Client: The target is a DsrE/DsrF-like family protein from Archaea: MTNLLLVLSKDPYTTEIPNLVLDIGLNARTKKGSGVSLYLVEDGVTAARKSEFGNKLLDAKKKGIRILADDKAVQSRGLDGNLIPGVEIKEISALLDHIVEDNTKVAWF

The starting nanobody, numbered sequentially along its chain, is: QVQLVETGGGLVQPGGSLRLSCTASGFTFSEYSMHWVRQAPGKGLEWLSSIGDSRRYTSYADSVKGRFTISRDNAKNTLYLQMNSLQPDDTAVYFCARDNGFRPYPLYDYWGQGTQVTVSS

Predicted complex (target, then binder):
């Protein structure tokens, strides 16, 4: 089964890209049965705030999408304690070392 | 070869404390989130706690929040679980598990052999 890692760097309040990325992930998860992770970096971490868009991420999580966020991006934006539940924090520096050759496709937005 | 070895289990009276250790080898420990999971007799696996690859982020299941504390020492490649106020319902085999990294499935890709914790009077 192909795994998909979607990396999102864009803030949902200034562009529609995060909505598009979420639609891609949901379609891959629900229509194709793919494993999907969404990794939030840079301004993309604001998508996981307790907010209307954050509620969309909670729904995606219930549908089996794994929600991850960059440690330093969260810290530098003061978002500790203000994220939706279930967001897992991962350091971006580990990303390349975790990339394995077992059918994971990576797309950066 | 990835190896995870749990130690520190044993018999303890209700209200007692134990500290579990998990020694990791065969991978760069500091780059992986780590988890504690337990299995009580005749039950399924129960997630207890997670700690991020940076030590700043921890999470706990409601059943252990306030009683258990996860920590890690990246210089010693060791994961810890401090368990306080133990009760008979905490009797289980306790496993450490390595996070799958950024992949969605399986959630844990390597497990230890487990250490038995028994809480009885």
């Amino acid at each position: 089964m192909t795994n998909l890692l979607l990396v999102l760097s864009k803030d949902p309040y200034t562009t529609e890209i995060p909505n598009l990325v979420l639609d891609i992930g949901l379609n891959a998860r629900t229509k194709k049965g793919s494993g999907v992770s969404l990794y939030l970096v840079e301004d993309g971490v604001t998508a996981a705030r307790k907010s209307e868009f954050g509620n969309k991420l909670l729904d995606a999580k219930k549908k089996g999408i794994r929600i991850l966020a960059d440690d330093k991006a969260v810290q530098s934006r003061g978002l500790d304690g203000n994220l939706i539940p279930g967001v897992e924090i991962k350091e971006i520096s580990a990303l390349l070392d975790h990339i394995v050759e077992d059918n994971t496709k990576v797309a950066w937005f | 070869q990835v190896q995870l070895v749990e130690t520190g289990g044993g018999l303890v009276q209700p209200g007692g404390s134990l500290r579990l250790s998990c020694t990791a080898s065969g991978f760069t420990f500091s780059e992986y989130s780590m988890h504690w999971v337990r299995q009580a007799p005749g039950k399924g696996l129960e997630w207890l706690s997670s700690i991020g690859d940076s030590r700043r982020y921890t999470s706990y299941a409601d059943s252990v929040k306030g009683r258990f504390t996860i920590s890690r020492d990246n210089a010693k490649n060791t994961l810890y679980l401090q368990m306080n106020s133990l009760q008979p319902d905490d009797t289980a085999v306790y496993f450490c598990a390595r996070d799958n990294g950024f992949r969605p499935y399986p959630l844990y890709d390597y497990w230890g052999q487990g250490t038995q914790v028994t809480v009885s009077s």

Consultant: Every structure and outcome here is inferred from computational predictions rather than measured.

Client: The binder's D53 hydrogen-bonds to the backbone of target E91, its R56 forms salt bridges with target D71 and D80, and its G52 has no steady contact. How would G52A, D53N and R56G change the interaction?

Consultant: They are predicted to weaken it, so the start remains our baseline. No reliable binding pose emerges. Losing the arginine's salt bridges may contribute, but the swaps can't be judged separately.

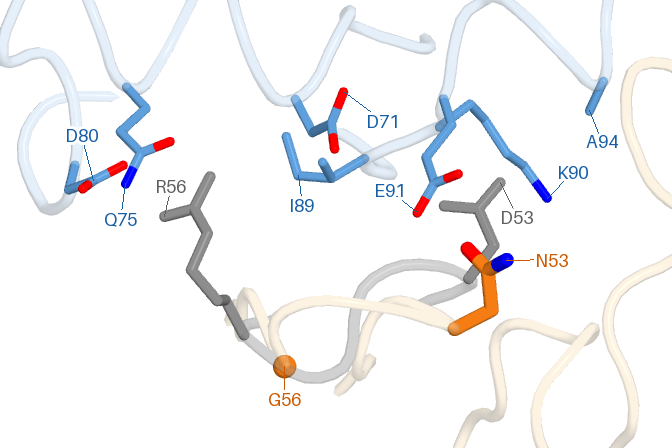
D53N and R56G near target D71, D80 and E91, with old side chains gray, new ones orange and target residues blue. Throughout, dashed lines are the polar contacts of just the one model drawn; only those that persist from model to model count as bonds in the text.

Client: Binder D99 pairs with the target's positive R66 and K90, while binder R103 bonds to R66 through its backbone and rests against target D102. Your verdict on D99Y with R103V: tighter, looser or the same?

Consultant: Looser, by prediction, and neither swap is kept. This design's placement is uncertain, but tyrosine lacks the negative charge that probably suits that basic patch.

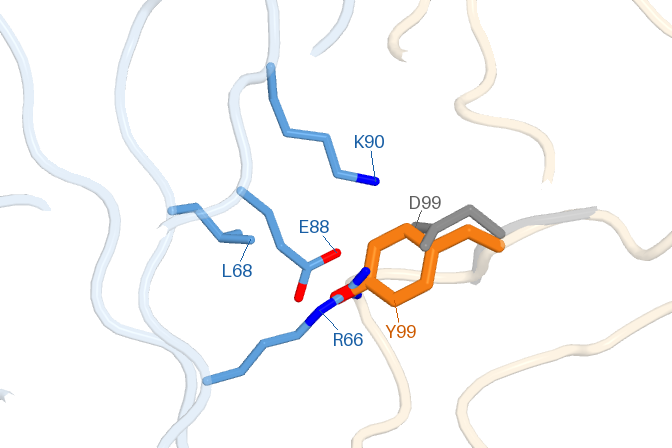
D99Y near target R66, E88 and K90, with the variant laid onto the earlier pose.

Client: Binder S33 grazes target I89 and K90, and binder P104 sits against target N3, G35 and V36. Do S33A and P104E hurt binding?

Consultant: Yes, predicted binding suffers, so the baseline stands. The new contacts can't be trusted. Possibly a flexible, charged glutamate fits poorly where a compact proline shapes the CDR3 loop, though S33A could also matter.

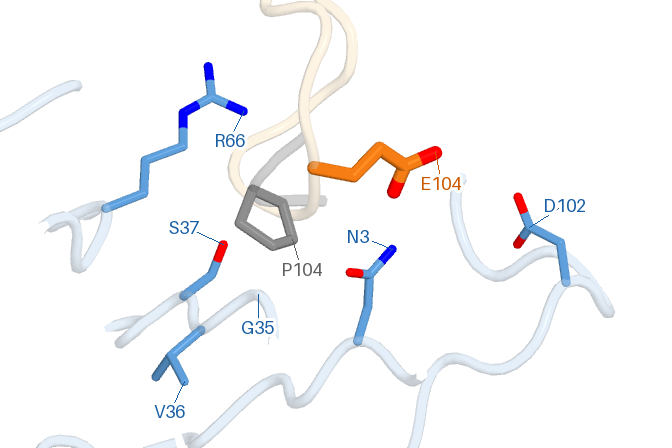
P104E near target N3, G35 and V36, with the variant overlaid on the earlier pose.

Client: Binder G52 has no lasting partner, and binder L107 only brushes target R66. If we make G52S and L107P, do we lose affinity?

Consultant: No, predicted affinity rises greatly, and this becomes the baseline. S52 just reaches target D71 and I89, and P107 still only brushes R66. Elsewhere, binder R103 gains a backbone hydrogen bond to target S37 and binder Y105 meets target G64, while binder R56 loses its bridge to target D80. The swapped residues' own contacts hardly explain the gain. Either swap might help by restricting its loop to a suitable shape.

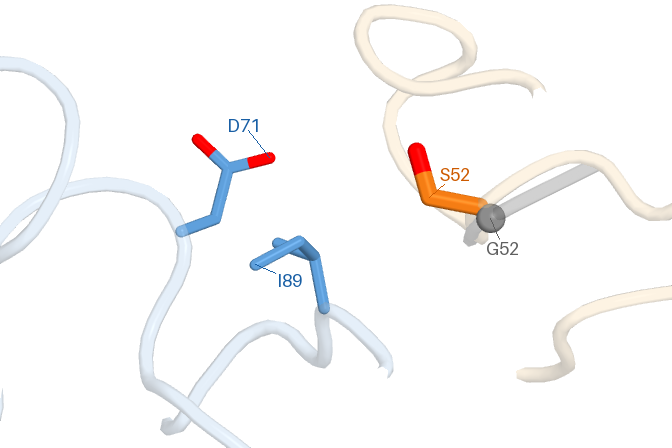
G52S beside target D71 and I89.

Client: Binder D53 lies against target E91, the backbone of binder G101 bonds to target R66 and K90, and binder P104 touches target N3, G35 and V36. What happens to binding with D53R, G101Q and P104W?

Consultant: It is predicted to deteriorate sharply, so we drop them. No dependable pose remains. All these swaps add bulk, and CDR3 may lie too close to the target to accommodate it.

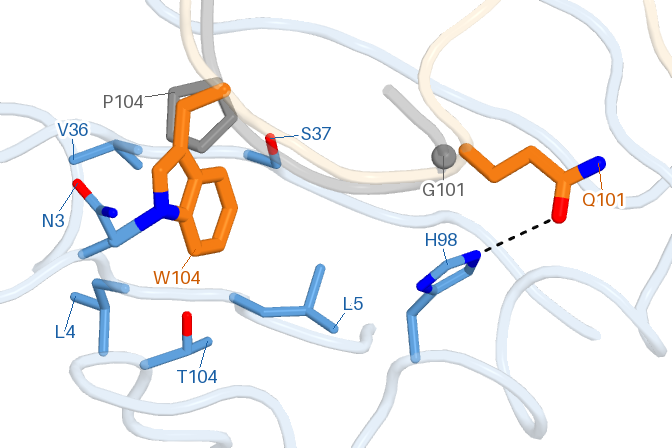
P104W and G101Q near target N3, L5, V36 and S37.

Client: Binder E31 touches target A94 close to the acidic D97. Binder D53 bonds to target E91's backbone, near the negative charges of E91 and D71. What's the binding outcome of E31S with D53S?

Consultant: A predicted reduction, leaving the baseline unchanged. S31 hydrogen-bonds to target D97, and S53 to E91. However, binder S54 loses its bond to D71 and its packing against E91, and binder R56 loses its bridge to D71. Those losses may outweigh the relief of charge repulsion.

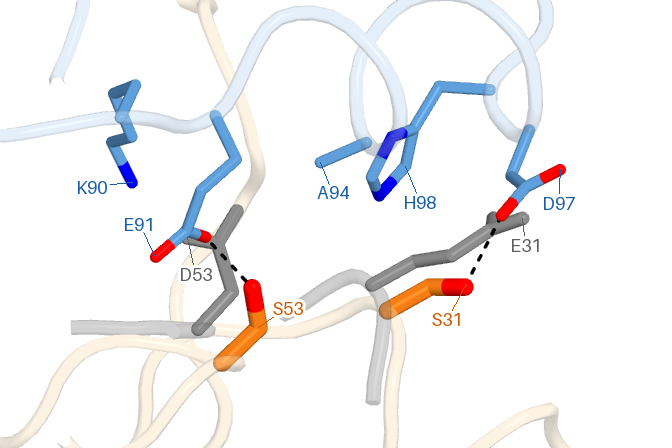
E31S and D53S near target E91, A94 and D97.

Client: Binder Y57 lies against target D71, D80 and I89, hydrogen-bonding to D80. Binder D53 contacts target E91, and binder G101 contacts target R66 and K90. How would D53F, Y57M and G101S change the interaction?

Consultant: They would be expected to weaken it greatly, and none carries forward. The binder has no convincing placement. Methionine lacks tyrosine's ring and hydroxyl, and serine may disturb a turn that needs glycine, but no single cause is isolated.

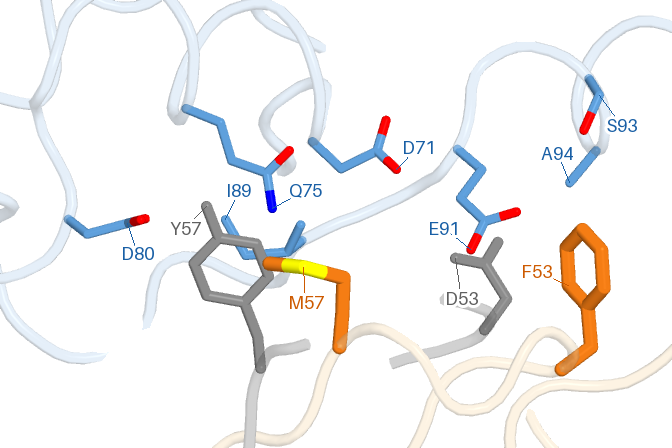
Y57M and D53F near target D71, D80, I89 and E91.

Client: Binder D99 bridges to target R66 and K90, close to the acidic E88, and binder Y105 rests on target G64 and R66. Your verdict on D99N with Y105R: tighter, looser or the same?

Consultant: Much looser in the prediction, so the baseline holds. N99 hydrogen-bonds to target R66 and E88 but makes no salt bridges, and R105 only skims G64. Backbone bonds from binder G101 to target K90 and from binder R103 to target S37 also vanish. Removing an acid and adding a base probably suits this positive patch poorly.

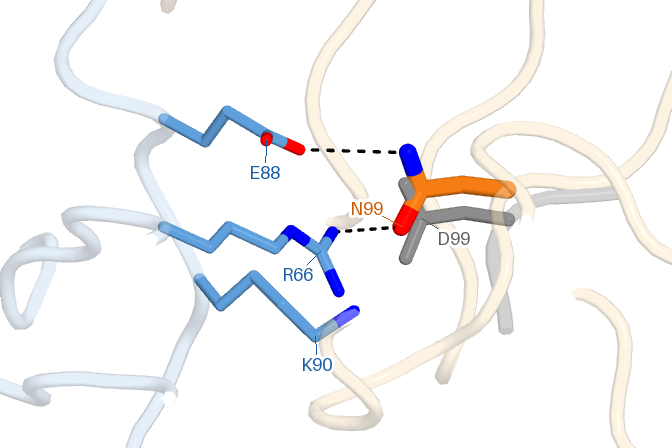
D99N beside target R66, E88 and K90.

Client: Binder E31 sits near target D97, and binder D53 near target D71 and E91, to which binder S54 hydrogen-bonds. Do E31S, D53S and S54R hurt binding?

Consultant: No, they are predicted to help, giving a new baseline. R54 forms a salt bridge with target D97 and keeps a backbone bond to E91. Binder S31 bonds to target D97 and H98, and binder S52 and S53 bond to E91. E31S and D53S alone fare worse on the same baseline, so S54R makes the difference in this setting, probably by bringing positive charge to an acidic surface.

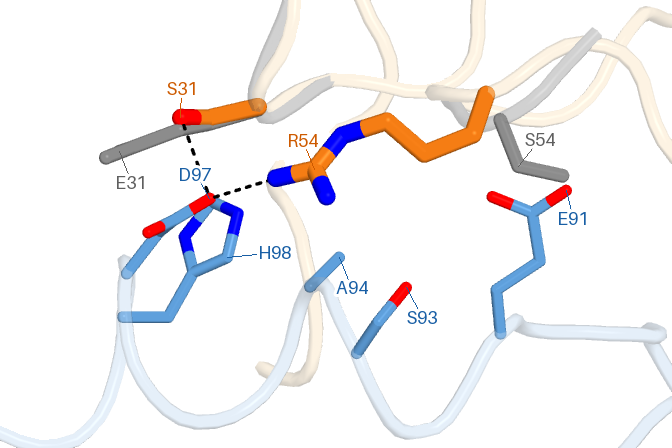
S54R and E31S near target E91, D97 and H98, with the old binder laid onto the new pose.

Client: Binder S31 bonds to target D97 and H98, binder R56 now bridges to target D71 and E91, and binder Y105 covers target G64, I65 and R66. If we make S31N, R56S and Y105W, do we lose affinity?

Consultant: Yes, computed affinity falls, and we keep the baseline. N31 preserves the serine's contacts, S56 trades salt bridges for hydrogen bonds, and W105 finds no stable partner. The bridges from binder R54 to target D97 and from binder R103 to target E101 also go. Lost packing and charge pairing could both contribute.

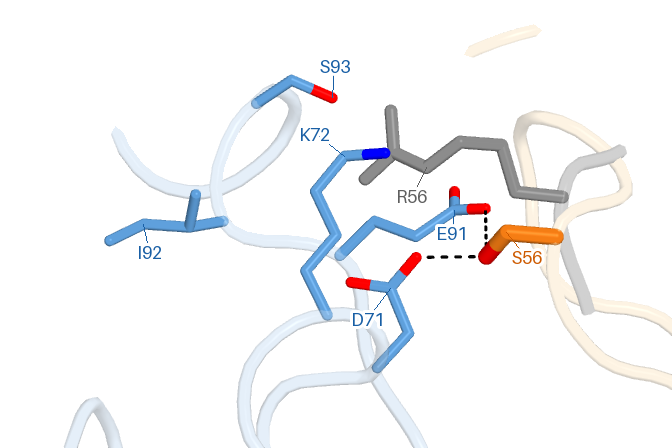
R56S near target D71, K72 and E91.

Client: Binder S31 hydrogen-bonds to target D97, and binder R54 pairs with its charge. What happens to binding when the binder carries S31M and R54S?

Consultant: Modelled binding deteriorates severely, so neither stays. M31 settles against target S93 and A94, S54 scarcely reaches target D71 and E91, and binder S52 loses its hold on E91. Neither new residue engages D97, which likely explains much of the drop.

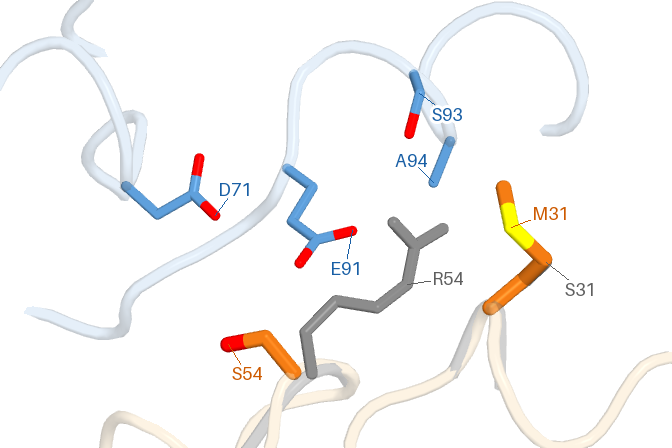
R54S and S31M near target E91, S93 and A94, with the old binder overlaid on the new pose.

Client: Binder R56 bridges to target D71 and E91 but also presses against the target's positive K72. Binder S59 has no consistent contact. What's the binding outcome of R56F with S59V?

Consultant: A predicted improvement, and both join the baseline. F56 only grazes target E91, and V59 lightly touches target I89. Meanwhile binder R55 takes over the bridge to D71 and leans on K72, and binder S53 gains a backbone bond to E91, though binder G101 loses its bond to target R66. The benefit may come from a rearranged CDR2 loop, and neither swap can be credited alone.

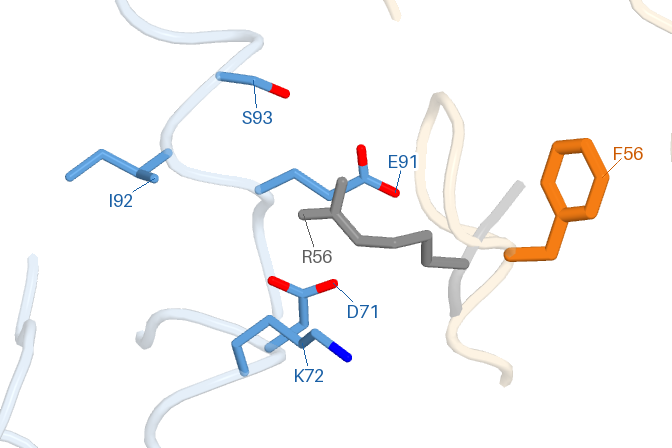
R56F near target D71, K72 and E91.

Client: Binder R54 bridges to target D97 and bonds to target S93, while binder R55 bridges to target D71 and rests on target K72 and E91. How would R54S and R55G change the interaction?

Consultant: They would weaken it substantially, according to the prediction, so the baseline stays. S54 hydrogen-bonds to E91, but G55 makes no lasting contact, and binder S53 loses its backbone bond to E91. A neutral hydrogen bond seems a poor substitute for the arginines' charge pairing.

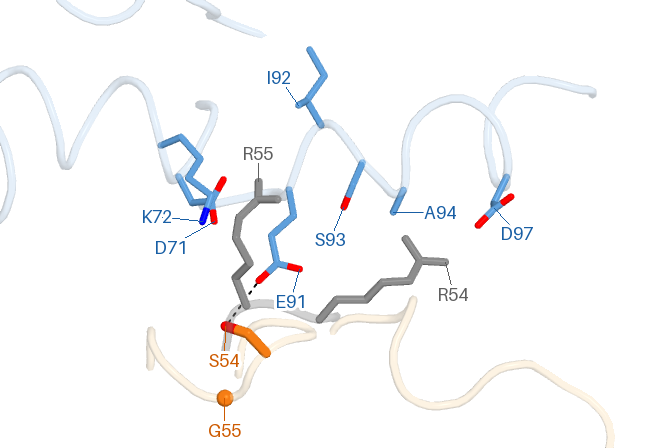
R54S and R55G near target D71, E91 and D97.

Client: Binder S53 hydrogen-bonds to target E91, next to those same arginines bridging to D97 and D71. Your verdict on S53D, R54S and R55G: tighter, looser or the same?

Consultant: Predicted binding is far looser than the baseline's, so these are set aside. D53 puts a negative charge against E91, S54 bonds to E91, G55 is disengaged, and binder S52 loses its bond to E91. Binder F56 and Y57 gain contacts with target Q75, apparently without compensating. The arginine swaps are already very costly without S53D, so its share is unclear.

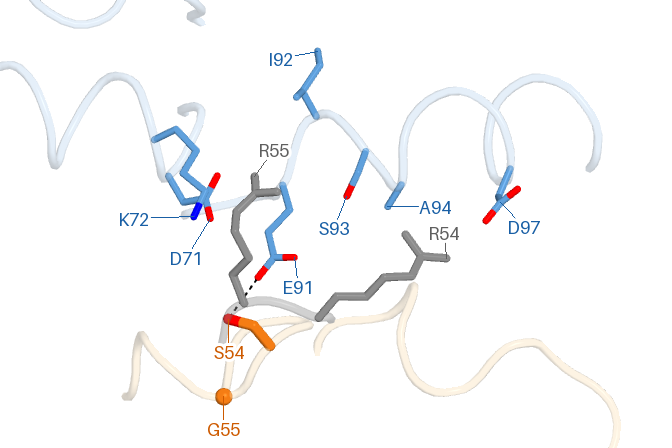
R54S and R55G beside target D71, K72, E91 and D97.

Client: Binder R54 engages target E91, S93 and D97, and binder Y57 lies across target D71, Q75, D80 and I89. Do R54Y and Y57N hurt binding?

Consultant: Yes, they are expected to hurt it badly, and we retain the baseline. The pose is too uncertain to read. Tyrosine at 54 cannot supply a salt bridge, and asparagine at 57 is probably too small to replace the ring.

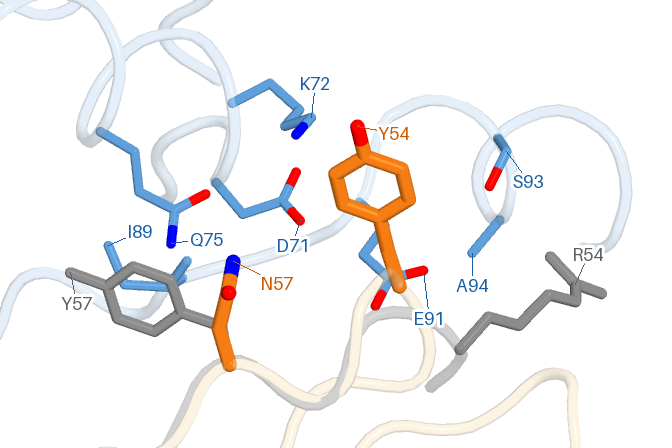
R54Y and Y57N near target D71, Q75, I89 and E91, with the variant laid onto the earlier pose.

Client: Binder F102 nestles among target L5, Y39, L68, K90, A94, L95 and H98. Binder S53 bonds to target E91, and binder Y105 covers target G64 through R66. If we make S53Y, F102S and Y105K, do we lose affinity?

Consultant: Yes, predicted affinity falls steeply, and none is kept. No credible pose emerges. Serine would presumably leave a largely hydrophobic pocket empty, although crowding at binder position 53 or a lysine near target R66 could also contribute.

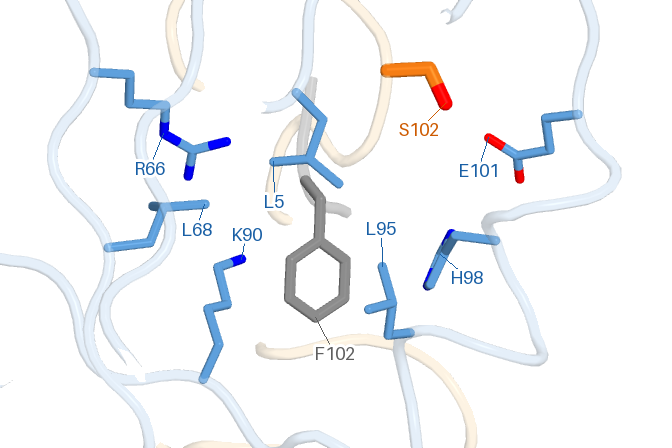
F102S near target L5, L68, L95 and H98, with the variant overlaid on the earlier pose.

Client: Which design ranks best overall?

Consultant: The one carrying E31S, G52S, D53S, S54R, R56F, S59V and L107P. Its predicted binding is far better than the start's, and its interface is modelled with confidence. Its sequence is: QVQLVETGGGLVQPGGSLRLSCTASGFTFSSYSMHWVRQAPGKGLEWLSSISSRRFYTVYADSVKGRFTISRDNAKNTLYLQMNSLQPDDTAVYFCARDNGFRPYPPYDYWGQGTQVTVSS

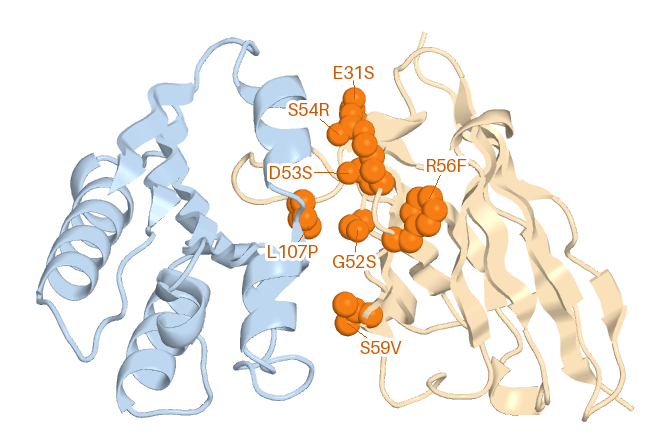
The whole final complex, with the target pale blue, the binder pale orange and side chains that differ from the start as orange spheres.

Client: What does this target want from a binder?

Consultant: The predictions favor matching charge patch by patch. Facing the target's acidic D71, E91 and D97, they favor arginines at binder positions 54 and 55, supported by small hydrogen-bonding serines at 31, 52 and 53. Facing the target's basic R66 and K90, they favor an acid at binder position 99.

For packing, they favor the binder's aromatic F102 in the hydrophobic pocket, its Y57 by target D80 and I89, and its Y105 over target G64 through R66. The binder's G101, P104 and P107 may serve to shape CDR3. Position 56 can do without arginine when binder R55 supplies the salt bridge.

They disfavor stripping the arginines from binder positions 54 and 55, neutralizing 99, enlarging 101 or 104, and replacing those aromatic residues. Because the swaps come in groups, most of these preferences are inferences about individual positions, and they may depend on the neighboring residues.